Side-chain swaps in a minibinder against a Paenibacillus protein

The target is a peptidase A2 domain-containing protein from an unclassified Paenibacillus.

Target sequence, possibly a single domain: MRVQKRADINFKSFEGWTPLHVAVDISLDGTIQSGGSPGEEPTEVIKYLLDNGADITILECNGKTPIDIAKDNNSQKIINFLENY

Starting minibinder: QITLEEIKKIIEELTKDVNSLFKDLSKIVAKESSSSSSDKKEKLSATKKALNKIKNRYEKLKKVKSSDKKIKKSLKRALRRLMIFFELSMLIMN

Backbone model:
Amino acid sequence: MRVQKRADINFKSFEGWTPLHVAVDISLDGTIQSGGSPGEEPTEVIKYLLDNGADITILECNGKTPIDIAKDNNSQKIINFLENY
Amino acid sequence: QITLEEIKKIIEELTKDVNSLFKDLSKIVAKESSSSSSDKKEKLSATKKALNKIKNRYEKLKKVKSSDKKIKKSLKRALRRLMIFFELSMLIMN
């Protein structure tokens, strides 16, 4: 049985990464690195996390938010999704 | 013993495995409200198999030690992604 709710959704790893940071990173890297088409970055896990209280403002150890990760990787789809959530 | 070339190959294969599993998770969360029980169960089983494969690769990488600065950076990135991705997958599936 899980004992946490919203606090677990914002769990920080050793480097300050939250599940939202990772979902953005994997969506971007997986689409680009494994030959996916531009604009096919999946946002469903990102939406799931946001719907469940993921905090889009949390900074990882280099001072980057999930939106900053998307910007660093030039994913306009994910940037637009996060900005319009 | 594991060589630097084997480490690079494992990291590359892991990236592909993570991407594939992430797409599966994306489909699961998109269908949560409309999927039949048997369809959801089948997808969860396939997702668990993929997660176990990723976990096995993660355990190999955890044991790797290298003085090569580029390899250390790649390992740190891969281990960070795996640890959080494993927790994320467990959160979504439960």

Every structure and binding change here is a computed prediction, unconfirmed by measurement.

The first variant, R81P in the binder's third helix, is predicted to bind far worse. R81 forms salt bridges with target D25 and D29, whereas the proline variant cannot be placed reliably on the target. Proline both removes the charge and tends to break helices, so either effect could be responsible. The starting design remains the parent sequence, on which variants are built until one improves on it.

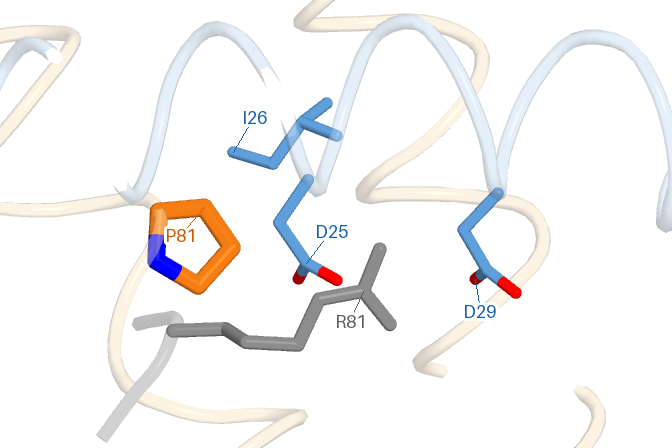
R81P laid onto the parent's pose near target D25, I26 and D29, with the old side chain gray, the new one orange and target residues blue. Only one of the repeated predictions is pictured each time, with dashes for its possible hydrogen bonds; the discussion ignores those that don't recur across predictions.

A30K, in the first helix, leaves predicted binding about the same. Both side chains rest against target E44, and the lysine forms no salt bridge despite their opposite charges. Elsewhere, binder L88 loses contact with target V45. The swap is not kept.

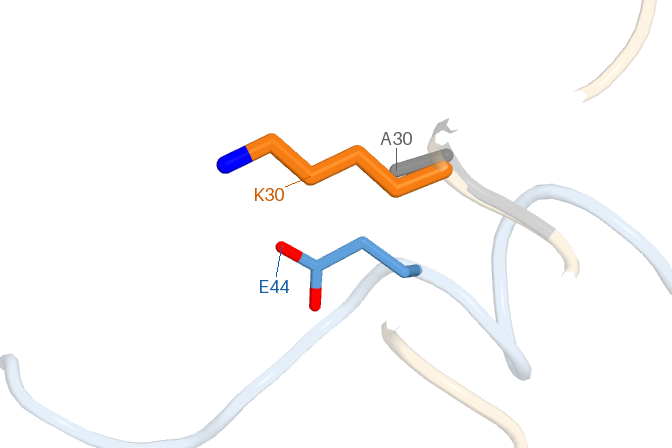
A30K beside target E44.

L25S is predicted to impair binding. L25, on the first helix, only grazes target V45, yet the serine variant has no dependable bound position. So light a contact hardly explains the loss; perhaps the leucine supports the binder's own fold.

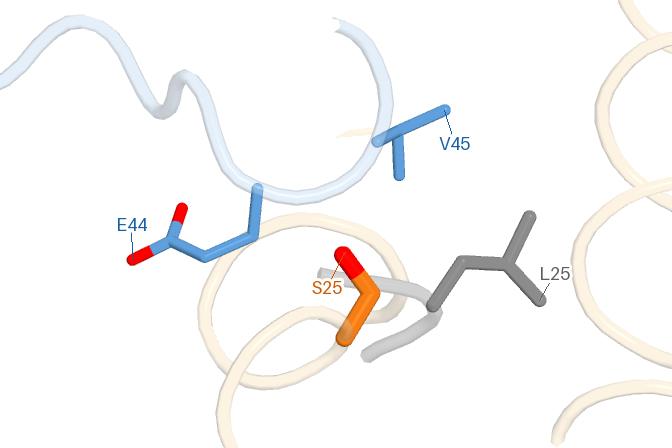
L25S laid onto the parent's pose near target E44 and V45.

With L88W, the modelled interface deteriorates. L88, on the third helix, sits against target V45 and L49, and with tryptophan the docking becomes uncertain. Both side chains are hydrophobic, so the likely difficulty is fitting a large, rigid ring into this patch.

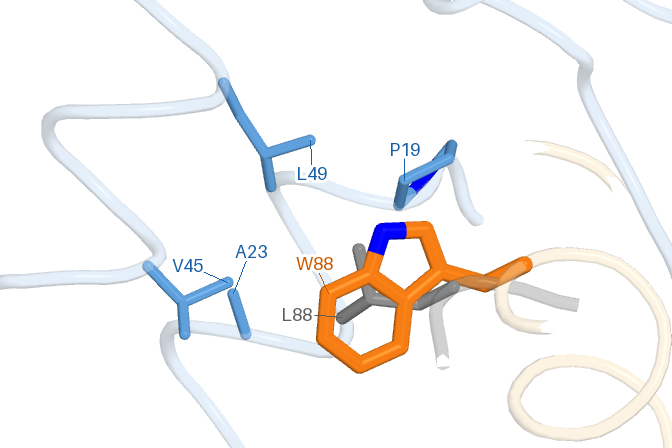
L88W among target P19, A23, V45 and L49.

F22S gives a predicted loss. From the first helix, F22 spans target A23, I26, S27, P42 and V45, while the variant finds no convincing fit. A small polar serine probably leaves this mostly nonpolar surface uncovered.

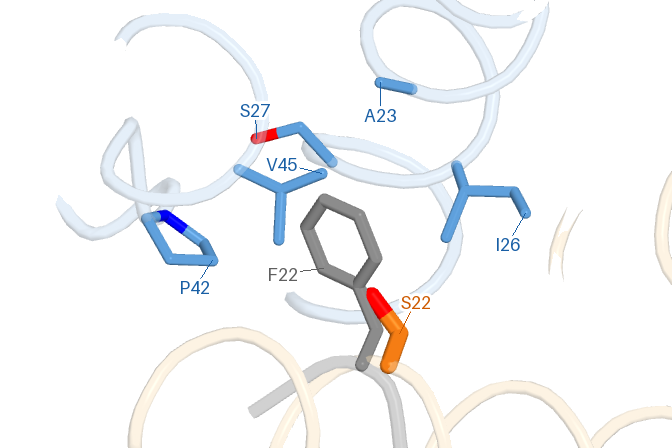
F22S with target A23, I26, S27, P42 and V45.

F22I is also predicted to diminish binding, and its placement is again unreliable. Isoleucine is nonpolar but shorter and branched near the backbone. Together, the two swaps suggest that this site needs the reach and flat shape of the ring as well as its hydrophobicity.

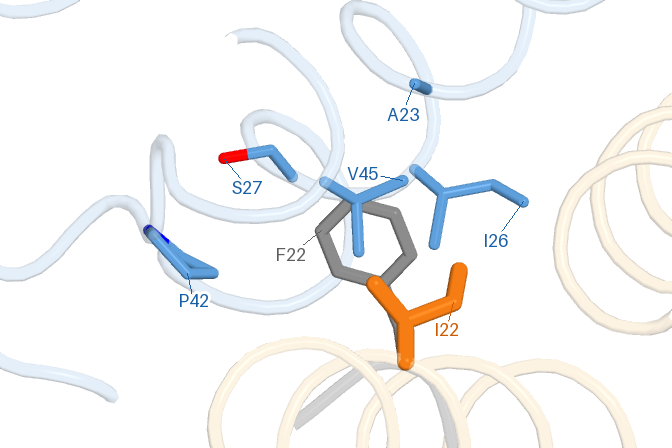
F22I laid onto the parent's pose against target A23, I26, S27, P42 and V45.

E32S makes no appreciable difference to predicted binding. Neither residue at this binder loop position touches the target consistently, which may explain the tolerance. Binder M83 loses its contact with target S13, and the parent sequence stays as it is.

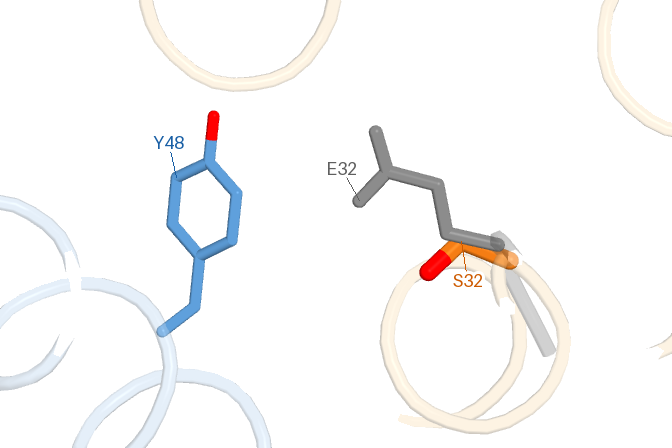
E32S shown with target Y48.

A30V + K76F + I92L is predicted to bind worse. In the parent sequence, A30 meets target E44, K76 forms a salt bridge with target E15, and I92 lies against target Y48. The variant yields no trustworthy complex. Phenylalanine cannot keep the salt bridge, but any of the three swaps could contribute to the loss.

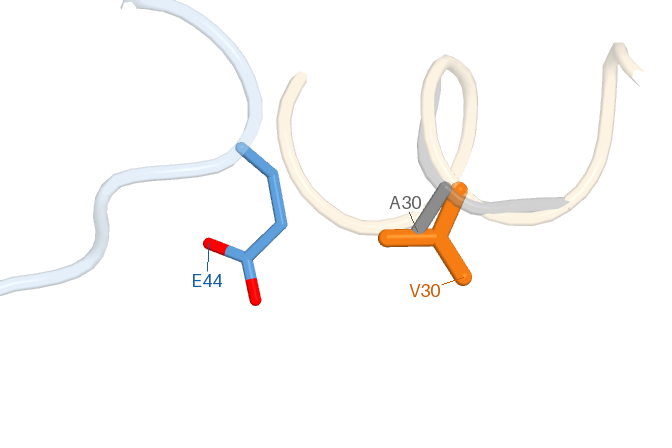
A30V, one of the three swaps, next to target E44.

For E32L + R77Q + R80F, the result is a predicted loss. On the third helix, R77 pairs with target D25 and D29, while R80 pairs with target E15 and leans on target W17. The variant removes both positive charges and docks uncertainly. A poorer match to this acidic surface is plausible, although the swaps' effects cannot be separated.

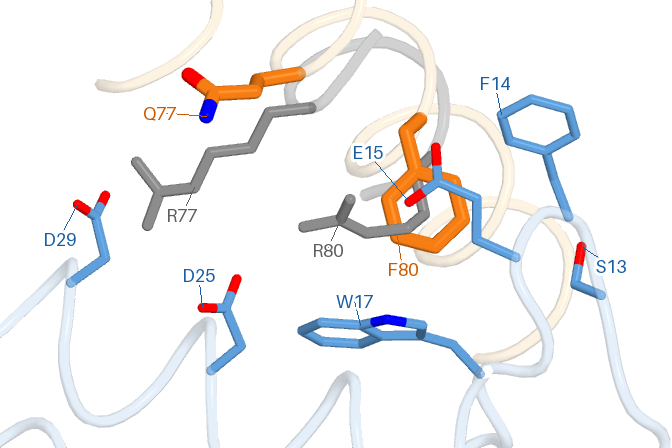
R80F and R77Q with target S13, F14, E15, W17, D25 and D29.

V29I is predicted to impair binding. V29, on the first helix, nestles among target E44, V45 and Y48. Just one extra carbon leaves the binder without a clear placement, suggesting that there is little spare room.

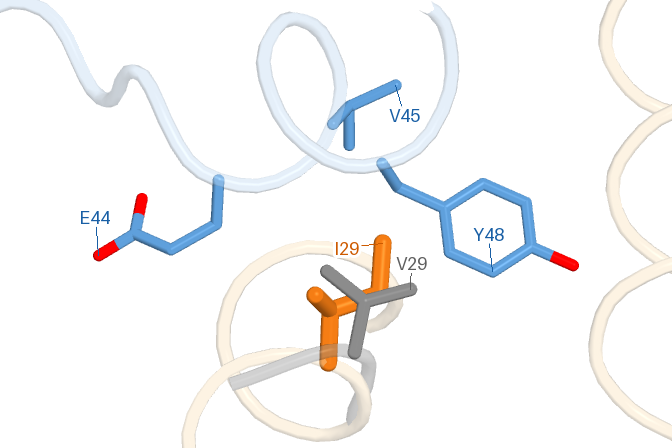
V29I among target E44, V45 and Y48.

Predicted binding is essentially unchanged by R77N. The arginine's salt bridges to target D25 and D29 vanish, and asparagine makes no lasting contact in their place. These bridges therefore seem dispensable, perhaps because binder R81 engages the same aspartates. The swap is not carried forward.

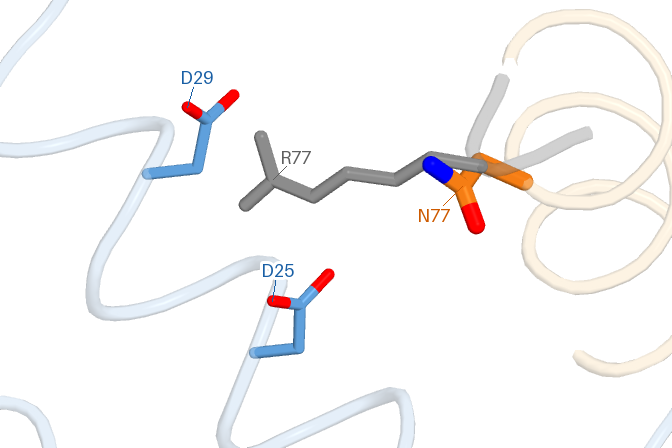
R77N opposite target D25 and D29.

V29Y is predicted to diminish binding. Valine's fit against target E44, V45 and Y48 gives way to an ill-defined complex. Both larger residues tried here fare worse, which supports the inference of a tight site.

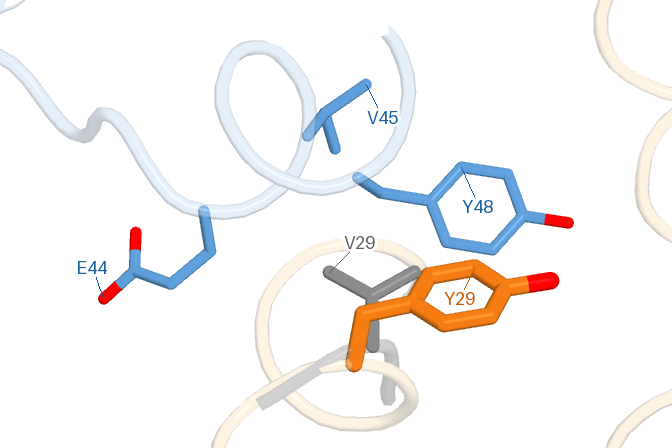
V29Y with target E44, V45 and Y48.

R80N brings a large predicted gain and becomes the parent sequence. Arginine's salt bridge to target E15 and its contact with target W17 are replaced by a light brush with target F14 and E15. Elsewhere, binder L91 gains a backbone hydrogen bond to target Y48, while binder K76 stops packing against target E15 and binder R77 loses its salt bridges. These contacts do not readily explain so large a gain. One possibility is that a short polar residue lets the third helix settle more comfortably beside the target loop.

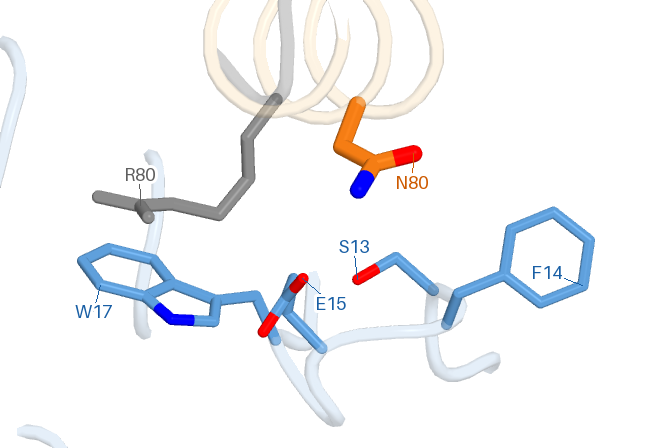
R80N beside target S13, F14, E15 and W17.

I84F, added to this parent, is predicted to boost binding. With N80 in place, I84 touches target F11, S13, W17, P19 and V22. Phenylalanine keeps target P19 and V22 and exchanges the loop contacts for A23 and I26 on the target helix, a nonpolar surface that probably suits a broad ring. Binder R77 regains its salt bridges, and binder N80 settles against target F14. Meanwhile, binder S26, L88 and I92 lose their packing with target E44, L49 and V45, respectively. The parent sequence now carries R80N + I84F.

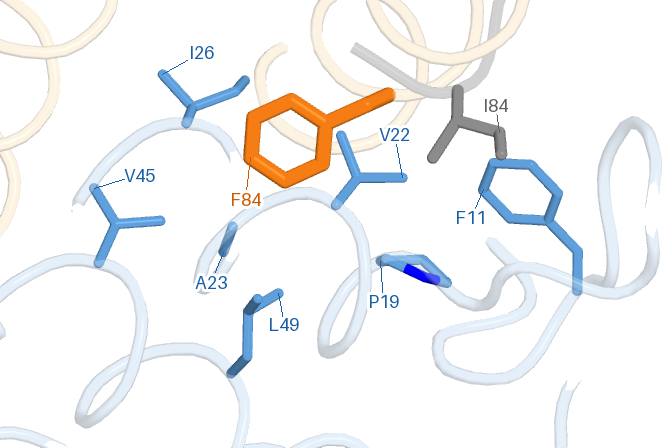
I84F with target F11, P19, V22, A23, I26, V45 and L49.

With S26N, the modelled interface deteriorates. S26, on the first helix, only skims target P42, E44 and V45. Asparagine presses against these residues and hydrogen bonds to the backbone of target E44 and V45, so the contacts alone do not explain the loss. Burying an amide may cost more than the new bonds repay. The parent keeps its serine.

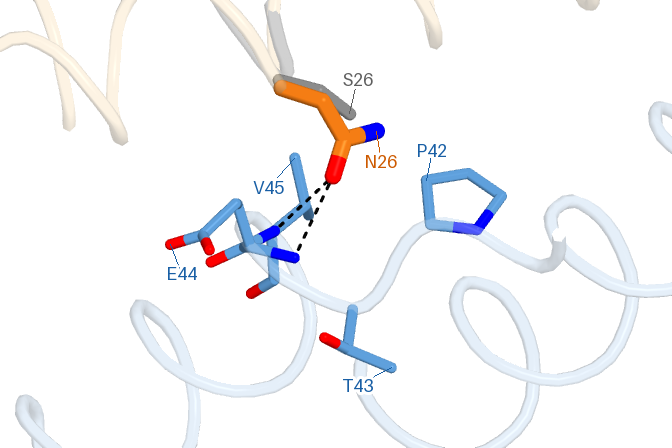
S26N near target P42, T43, E44 and V45.

L79Q + M83D + E87I, all on the third helix, is predicted to improve binding and is kept. L79 has no persistent target contact, whereas Q79 lightly touches target S13 and F14. M83 lies against target F11 and S13; D83 keeps the S13 contact and adds a hydrogen bond to it. E87 forms a salt bridge with target R2, which I87 trades for nonpolar contact with target F11 and P19. Binder F84 also reaches target V45, and binder L91 reaches target I9. Pairing a polar group with the serine and a hydrophobic one with the rings may explain the gain, but no single swap can take the credit.

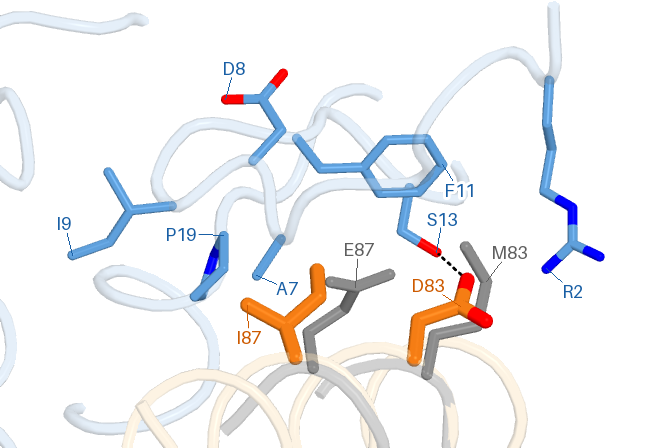
E87I and M83D with target R2, A7, D8, I9, F11, S13 and P19.

The best design overall carries L79Q + R80N + M83D + I84F + E87I. It is predicted to bind far better than the starting design, and its interface is modelled with confidence.

Final sequence: QITLEEIKKIIEELTKDVNSLFKDLSKIVAKESSSSSSDKKEKLSATKKALNKIKNRYEKLKKVKSSDKKIKKSLKRAQNRLDFFFILSMLIMN

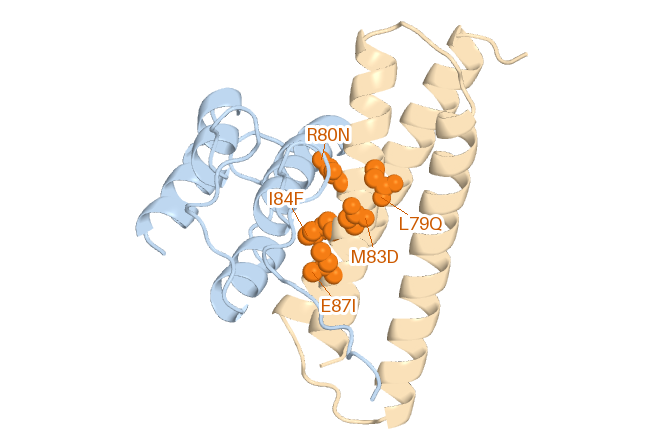
The final complex, with the target pale blue, the binder pale orange and side chains that differ from the start as orange spheres.

The predictions favor a binder that covers this target's nonpolar surface with closely fitted side chains from two helices. On the first helix, that means aromatic F22 against the patch around target I26 and V45, compact V29 beside target Y48, and leucine retained at position 25. On the third, it means aromatic F84 across target P19, V22, A23 and I26, with aliphatic L88, L91 and I92 continuing toward target V45, I9 and Y48. Beside the target loop holding S13 and F14, the short, neutral N80 is strongly preferred to arginine, while polar Q79 and D83 and hydrophobic I87 are favored as a set. R81 is worth keeping opposite target D25 and D29, though only proline was tried in its place; the charge at binder position 77 appears less important.

The predictions argue against proline at binder position 81, smaller side chains at 22, serine at 25, and added bulk at 26, 29 or 88. They also caution against judging a swap by its polar bonds alone, since a variant can lose salt bridges and be predicted to bind better, or gain hydrogen bonds and be predicted to bind worse.